# Side-chain replacements in a minibinder against a Knr4/Smi1-like protein

The target was a bacterial Knr4/Smi1-like domain-containing protein.

Target sequence: MTNWVDGAIDDPRPASDTAVRQAEDELEVSLPSEFLAVARVHQGAAPVPAGIDLPNGFSTAVDHLLHFEDSPFVSNIVAAIFPLLDVLDEGIIPFAADVGGDFFCFDYRADTNHPSIAFWSVDWGVVPLAPNFATFLDMLRA

Starting binder sequence: MSPEEERESRILRVLYATAYLEAVAAGNEEEARRALRLLNAAGGNSEKFLRRLLKFKSFRKQVLGQ

This is the structural model for those sequences.
């Protein structure tokens, strides 16, 4: 079971339906319902537990979910793409930051309706993690 | 280049692209040339990067006030 801790310096409020639909429209994707069930209530929150082992033997942790609305404290899910445009394939959408400044992403390239989960890093590029968001959450540990 | 320097360079490319587009919109040719030189020096394909950024409505609203 994953608990979510809202950001201490962010305004902890649910995302509006409008903000979510605008993000999906601009990203040209449908975000997974199991992700939205968490993220629109807990924008910018961190999971507990947050640690995750990568298939390459390295470990990291989820720092926070990206925001749907503009925030001075947490990157917006659309704006987070701008610095990554040269390095991310189309269809790879960041949804959470790790503690090291890299990103957990939805990967829509194989199935536009059922994205898998990957980790993107400066060092390793795209590292596949899980077939869906629910399985990704099951990988989190202390 | 360290991973941190690469992340910083990618952020700087967005800042230089923003400065370039704002300068062009304002008719400030001197600043536009300066910003474009900095964008080119940061690496990557500047024309492609600018074109991709401009596809985002949120980015255009930010830099062009639309």
């Amino acid at each position: 079971m994953t608990n979510w801790v809202d950001g201490a310096i962010d305004d902890p409020r649910p995302a509006s339906d409008t903000a979510v639909r605008q993000a999906e429209d601009e990203l040209e994707v449908s975000l997974p319902s199991e992700f939205l069930a968490v993220a629109r209530v807990h924008q910018g929150a961190a999971p507990v537990p947050a640690g995750i082992d990568l298939p390459n033997g390295f470990s990291t942790a989820v720092d926070h979910l990206l925001h749907f609305e503009d925030s001075p404290f947490v990157s917006n899910i659309v704006a987070a793409i701008f610095p990554l445009l040269d390095v991310l394939d189309e269809g790879i959408i960041p949804f959470a930051a790790d503690v090291g400044g890299d990103f957990f992403c939805f990967d829509y390239r194989a199935d536009t309706n059922h994205p898998s989960i990957a980790f993107w890093s400066v060092d390793w590029g795209v590292v596949p993690l899980a077939p869906n968001f629910a399985t990704f959450l099951d990988m989190l540990r202390a | 280049m360290s991973p941190e320097e690469e992340r910083e360079s990618r952020i700087l490319r967005v800042l230089y692209a923003t400065a370039y587009l704002e300068a062009v919109a304002a008719g400030n040719e001197e600043e536009a040339r300066r910003a474009l030189r900095l964008l080119n020096a940061a690496g990557g394909n500047s024309e492609k990067f600018l074109r991709r950024l401009l596809k985002f409505k949120s980015f255009r609203k930010q830099v062009l006030g639309q």

All structures and changes in binding described here were predicted, not measured.

## Binder Phe56 and the start of helix 1

In step 1, F56T was computed against the starting design and was strongly negative for binding. Binder Phe56, in the loop between helices 3 and 4, had rested against target Glu26, Val78, Phe82 and Leu85. With threonine, the binder could not be placed reliably, probably because a short, polar side chain could not cover this largely hydrophobic patch. The starting sequence remained the working design.

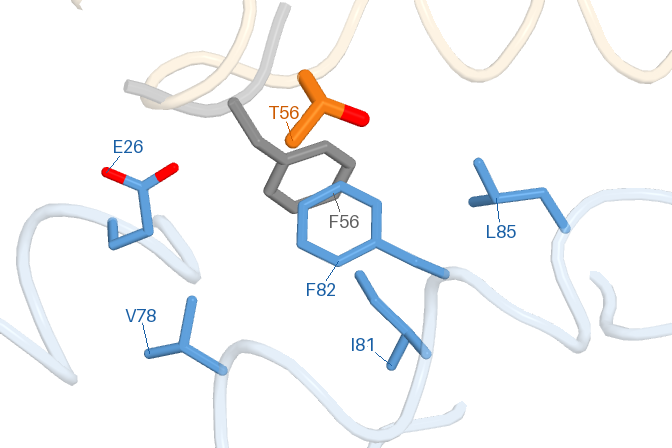
F56T beside target Glu26, Val78, Ile81, Phe82 and Leu85, with the old side chain in gray, the new one in orange and target residues in blue. The close-ups each come from a single predicted structure, whose polar contacts are dashed; the text follows the consensus of the predictions, so the two can differ.

In step 2, the E6K variant was predicted to bind the target better. Both glutamate and lysine at this helix 1 position touched target Val122, so the contacts did not explain the gain. A positive charge may have been better suited to a surface that includes target Asp123. E6K was carried into the working design.

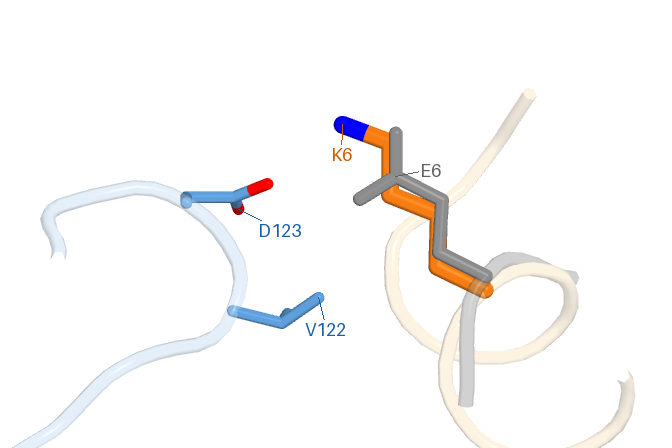
E6K beside target Val122 and Asp123.

On the prediction for step 3, F56L would make binding much weaker. Leucine kept target Phe82 and touched Glu26, but lost Val78 and Leu85, suggesting that hydrophobicity without the broad ring was insufficient. The binder also moved: its Pro3 met target Gly100, its Lys6 left target Val122 for Gly100 and Gly101, and its Arg7 and Arg10 lost target Gly101 and Val87, respectively.

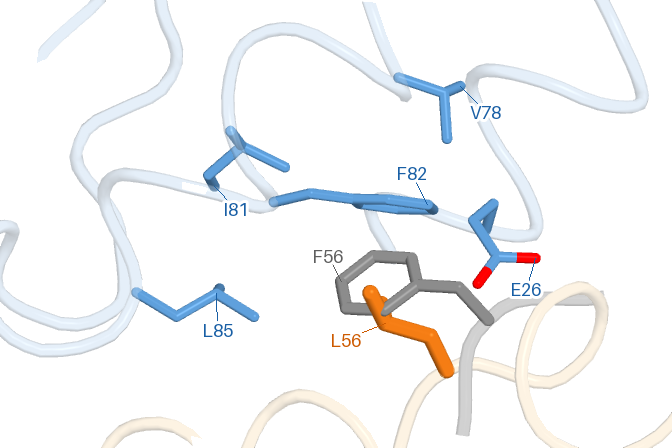
F56L among target Glu26, Val78, Ile81, Phe82 and Leu85.

In step 4, the modelled interface for E8I was likely about as good as that of the working design. Neither side chain at this helix 1 position made a persistent contact with the target, consistent with the lack of effect. The replacement was not kept.

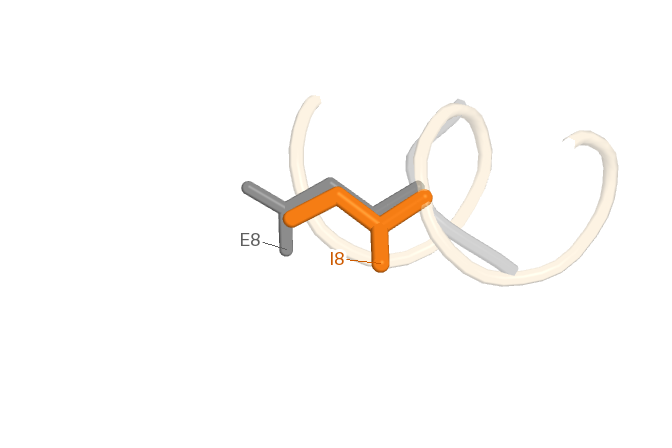
E8I, with no target residue near enough to be drawn.

In step 5, predicted binding by the F56N/K61A variant trailed that of the working design by a wide margin, and no dependable pose emerged. Binder Lys61, in helix 4, had made no lasting target contact, whereas binder Phe56 had covered target Val78, Phe82 and Leu85. Exchanging the ring for a small amide was the likelier cause, although the replacements were not separated.

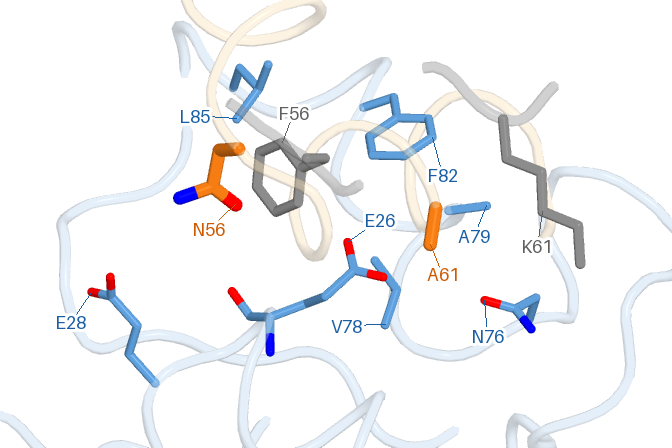
F56N/K61A laid onto the earlier design's pose, with target residues including Glu26, Val78, Phe82 and Leu85.

## Binder Pro3 and the region of helices 3 and 4

In step 6, the P3Y/F59W variant showed greatly reduced binding in the prediction. Binder Pro3, in helix 1, had touched target Val122 and Asp123; tyrosine lay against target Gly100 and Gly101 instead, and binder Lys6 moved to the same region. In helix 4, tryptophan preserved the contact of binder Phe59 with target Phe82. Added bulk may have displaced the binder, but neither replacement could be blamed alone.

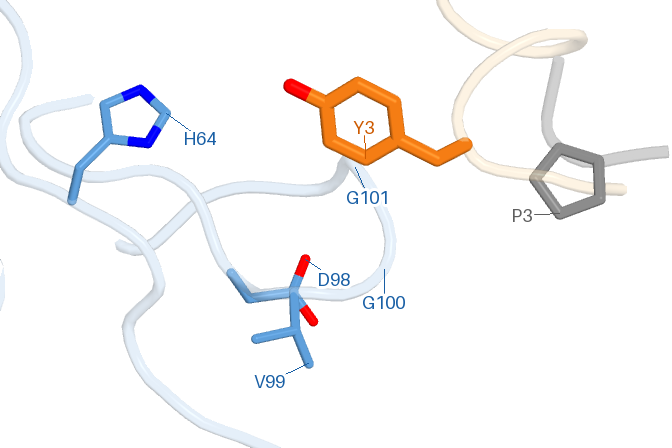
P3Y, with the old binder laid onto the new pose, near target His64, Asp98, Val99, Gly100 and Gly101.

In step 7, R52W/F56M was computed against the working design and was strongly negative for binding. Binder Arg52, in helix 3, had hydrogen-bonded to the backbone of target Leu85 and formed a salt bridge with target Asp86. The variant had no trustworthy placement. Tryptophan lacks arginine's charge and methionine lacks the flat ring of binder Phe56, so either loss could have contributed.

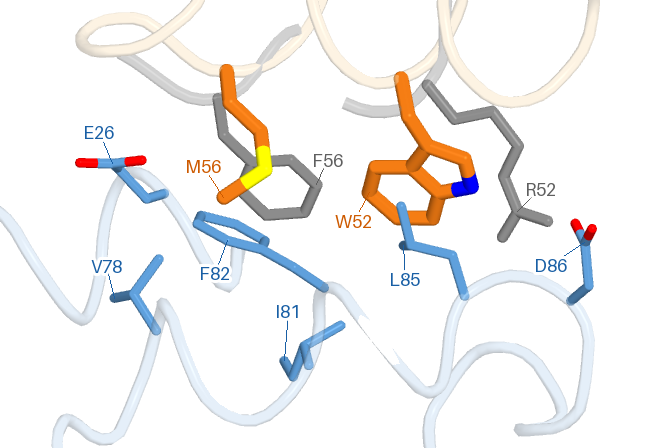
R52W/F56M laid onto the earlier design's pose, with target residues including Phe82, Leu85 and Asp86.

In step 8, the S58H/F59M variant was expected to bind the target worse. In helix 4, histidine kept the backbone hydrogen bond of binder Ser58 to target Glu26 but lost the side-chain one. Both new residues touched target Phe82, and helix 1 shifted as in step 3. The missing hydrogen bond or the missing aromatic ring may have been responsible.

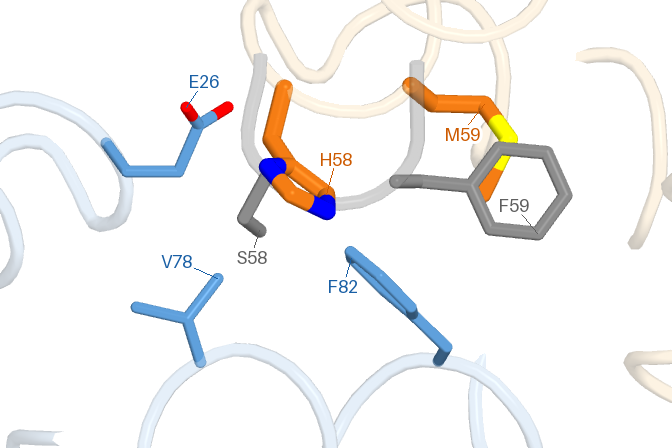
S58H/F59M beside target Glu26, Val78 and Phe82.

On the prediction for step 9, P3Y/L53I would make binding weaker. Isoleucine in helix 3 touched target Phe82 and Leu85, as leucine had. Tyrosine again gave up target Val122 and Asp123, this time for Val99, Gly100 and Gly101, while binder Arg7, Arg10 and Ile11 lost contacts. Both P3Y variants thus fared poorly, which cast suspicion on the tyrosine without isolating it.

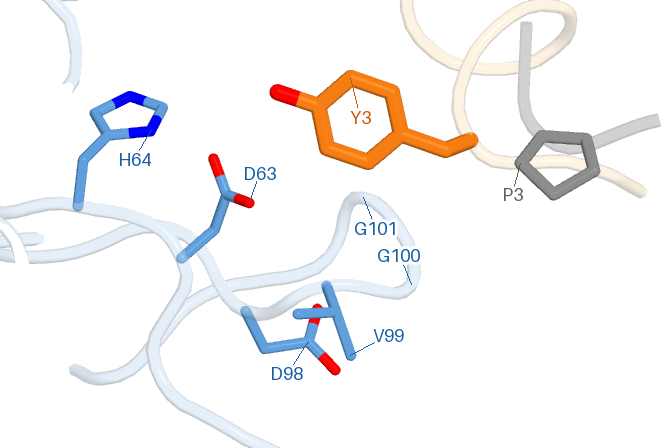
P3Y, with the old binder laid onto the new pose, near target residues including Val99, Gly100 and Gly101.

## The arginines of binder helix 1

In step 10, the modelled interface for R13I was likely worse than that of the working design. Binder Arg13 had formed a salt bridge with target Asp86. Isoleucine leaned on target Pro83 instead, and the start of helix 1 moved toward target Gly100. The new nonpolar contact apparently did not compensate for the lost charge pair.

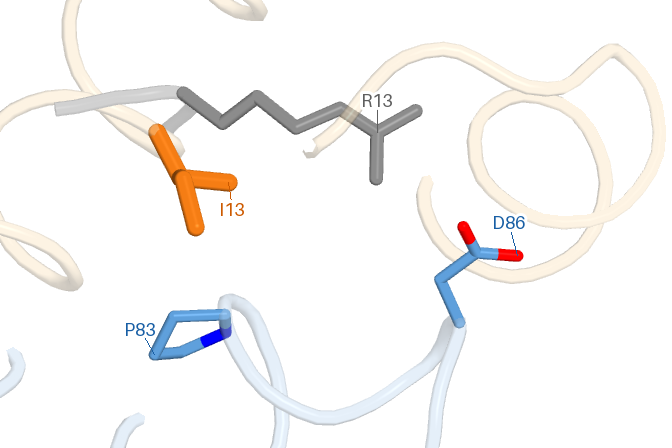
R13I beside target Pro83 and Asp86.

In step 11, computed binding by the R10W variant fell far behind that of the working design. Binder Arg10 had lain against target Pro83 and Val87, and with tryptophan the position of the binder became uncertain. A rigid indole may not have fitted where a slender, flexible side chain had.

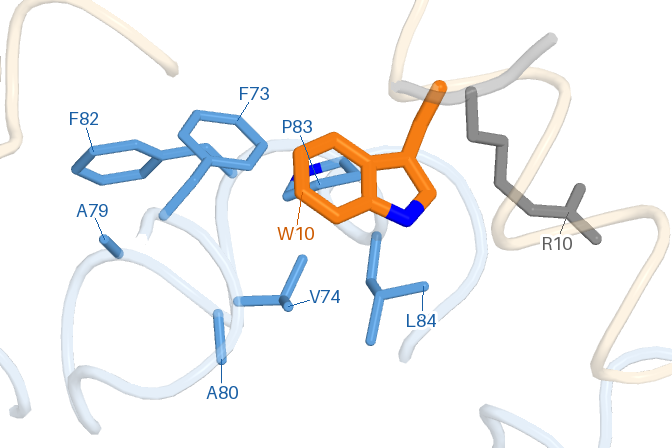
R10W laid onto the earlier design's pose, with target residues including Phe82, Pro83 and Leu84.

## Binder helices 2 and 3

In step 12, the L54R/K55R variant showed greatly improved predicted binding. Neither original helix 3 residue had engaged the target steadily. Binder Arg54 still did not, but binder Arg55 formed salt bridges with target Glu28 and Glu90, plausibly because its broad guanidinium group could span both carboxylates.

The pose changed as well. Binder Arg7 left target Gly101 to pair with Asp123, binder Arg10 left target Pro83 and hydrogen-bonded to the backbone of target Val122, and binder Lys6 lost its contact with that valine. The contacts pointed to K55R, but no variant tested it alone. Both replacements joined E6K in the working design.

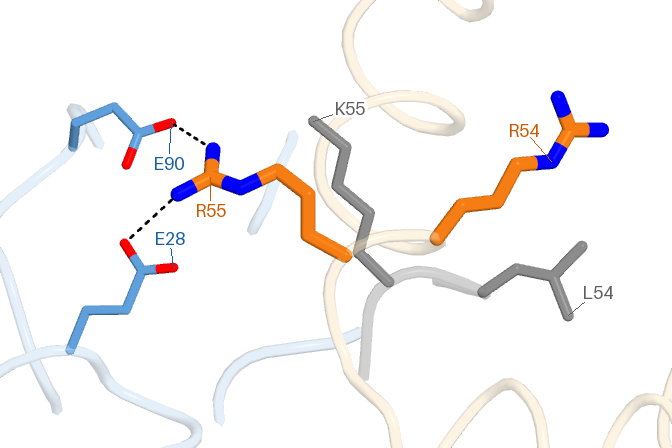
L54R/K55R with target Glu28 and Glu90.

In step 13, E29N was computed against the new working design and was essentially flat for binding. This helix 2 position had no stable target contact before or after, so its charge seemed to matter little. The binder kept Glu29.

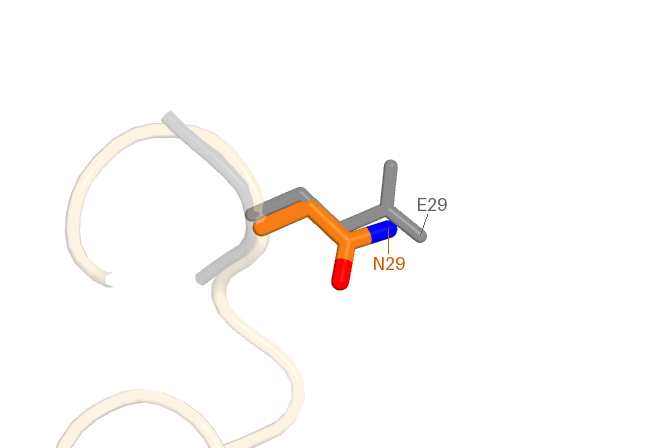
E29N, with no target residue close enough to appear.

In step 14, the R52L variant was predicted to bind the target far worse. Leucine still touched target Leu85 and Glu90, but lost arginine's salt bridge to Glu90 and its hydrogen bonds to the target backbone at Leu85 and Leu88. Farther away, binder Arg10 lost target Trp124 and Gly125, and binder Val14 lost target Val87. Position 52 appeared to need arginine's charged, hydrogen-bonding tip as well as its packing.

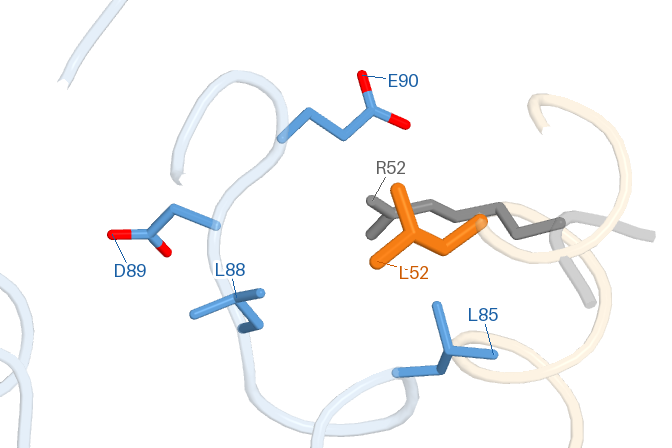
R52L beside target Leu85, Leu88, Asp89 and Glu90.

## The binder loops and nearby helices

On the prediction for step 15, N45K/F56Y would make binding much weaker. Binder loop position 45 kept its backbone hydrogen bond to target Asp86. Tyrosine retained target Glu26, Ile81, Phe82 and Leu85 but lost Val78, and helix 1 slid toward target Gly100, breaking the salt bridge between binder Arg7 and target Asp123. The added hydroxyl may have suited the hydrophobic patch poorly, although an effect of N45K was not excluded.

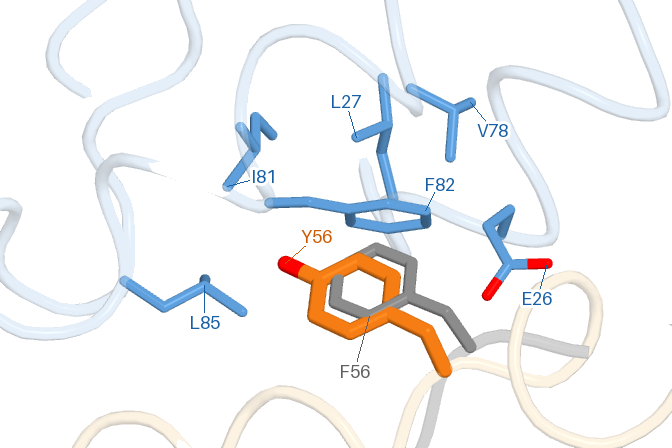
F56Y among target Glu26, Leu27, Val78, Ile81, Phe82 and Leu85.

In step 16, the modelled interface for K57E was likely on a par with that of the working design. This helix 4 residue bonded to target Glu26 through its own backbone both before and after, which probably explained why charge reversal was tolerated. The binder kept Lys57.

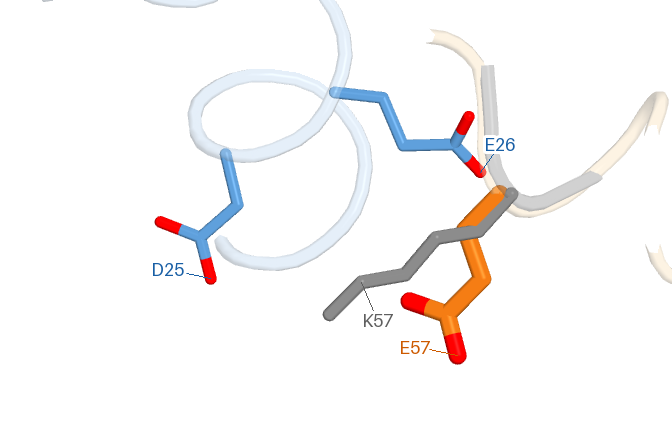
K57E beside target Asp25 and Glu26.

In step 17, predicted binding by the L15E/F56P variant lagged far behind that of the working design, and no reliable complex was obtained. Binder Leu15, in helix 1, had made no consistent target contact. Proline removed the ring that had covered target Val78, Ile81, Phe82 and Leu85, and may have distorted the loop. The new glutamate could also have disturbed the binder's fold.

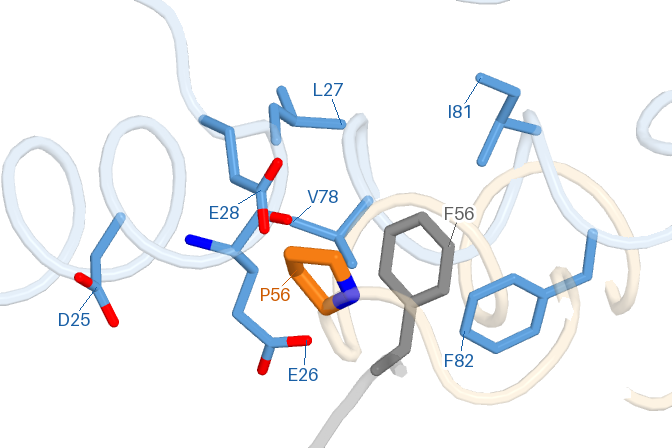
F56P laid onto the earlier design's pose, with target residues including Glu26, Val78, Ile81 and Phe82.

## The interface as a whole

The best design was E6K/L54R/K55R. It was predicted to bind far better than the starting design, and its interface was modelled with confidence.

Final binder sequence: MSPEEKRESRILRVLYATAYLEAVAAGNEEEARRALRLLNAAGGNSEKFLRRLRRFKSFRKQVLGQ

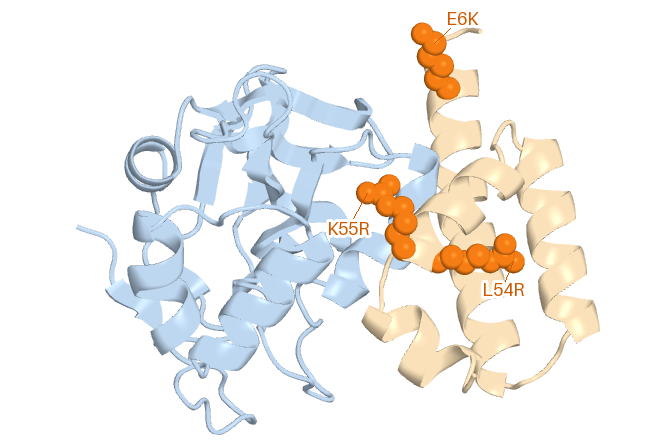
The whole final complex, with the target in pale blue, the binder in pale orange and the E6K/L54R/K55R side chains as orange spheres.

The predictions favored a hydrophobic center bordered by positive charge. At the center, binder Phe56 covered target Val78, Ile81, Phe82 and Leu85, supported by binder Phe49, Leu53 and Phe59. Around it, they favored arginine at binder position 52 for target Glu90 and the nearby backbone, at position 13 for target Asp86, and probably at position 55 for target Glu28 and Glu90. Binder Arg7 and Arg10 engaged the target around Val122 and Asp123, while binder Ser58 hydrogen-bonded to target Glu26. Lysine was preferred to glutamate at binder position 6, although it made no steady contact in the final complex.

The predictions disfavored every variant lacking binder Phe56, as well as the hydrophobic replacements tried at binder Arg10, Arg13 and Arg52. Paired replacements involving binder Pro3 or Phe59 also did poorly, and movement of helix 1 toward target Gly100 consistently accompanied weaker predicted binding. Single replacements of side chains that did not engage the target, at binder positions 8, 29 and 57, made little difference.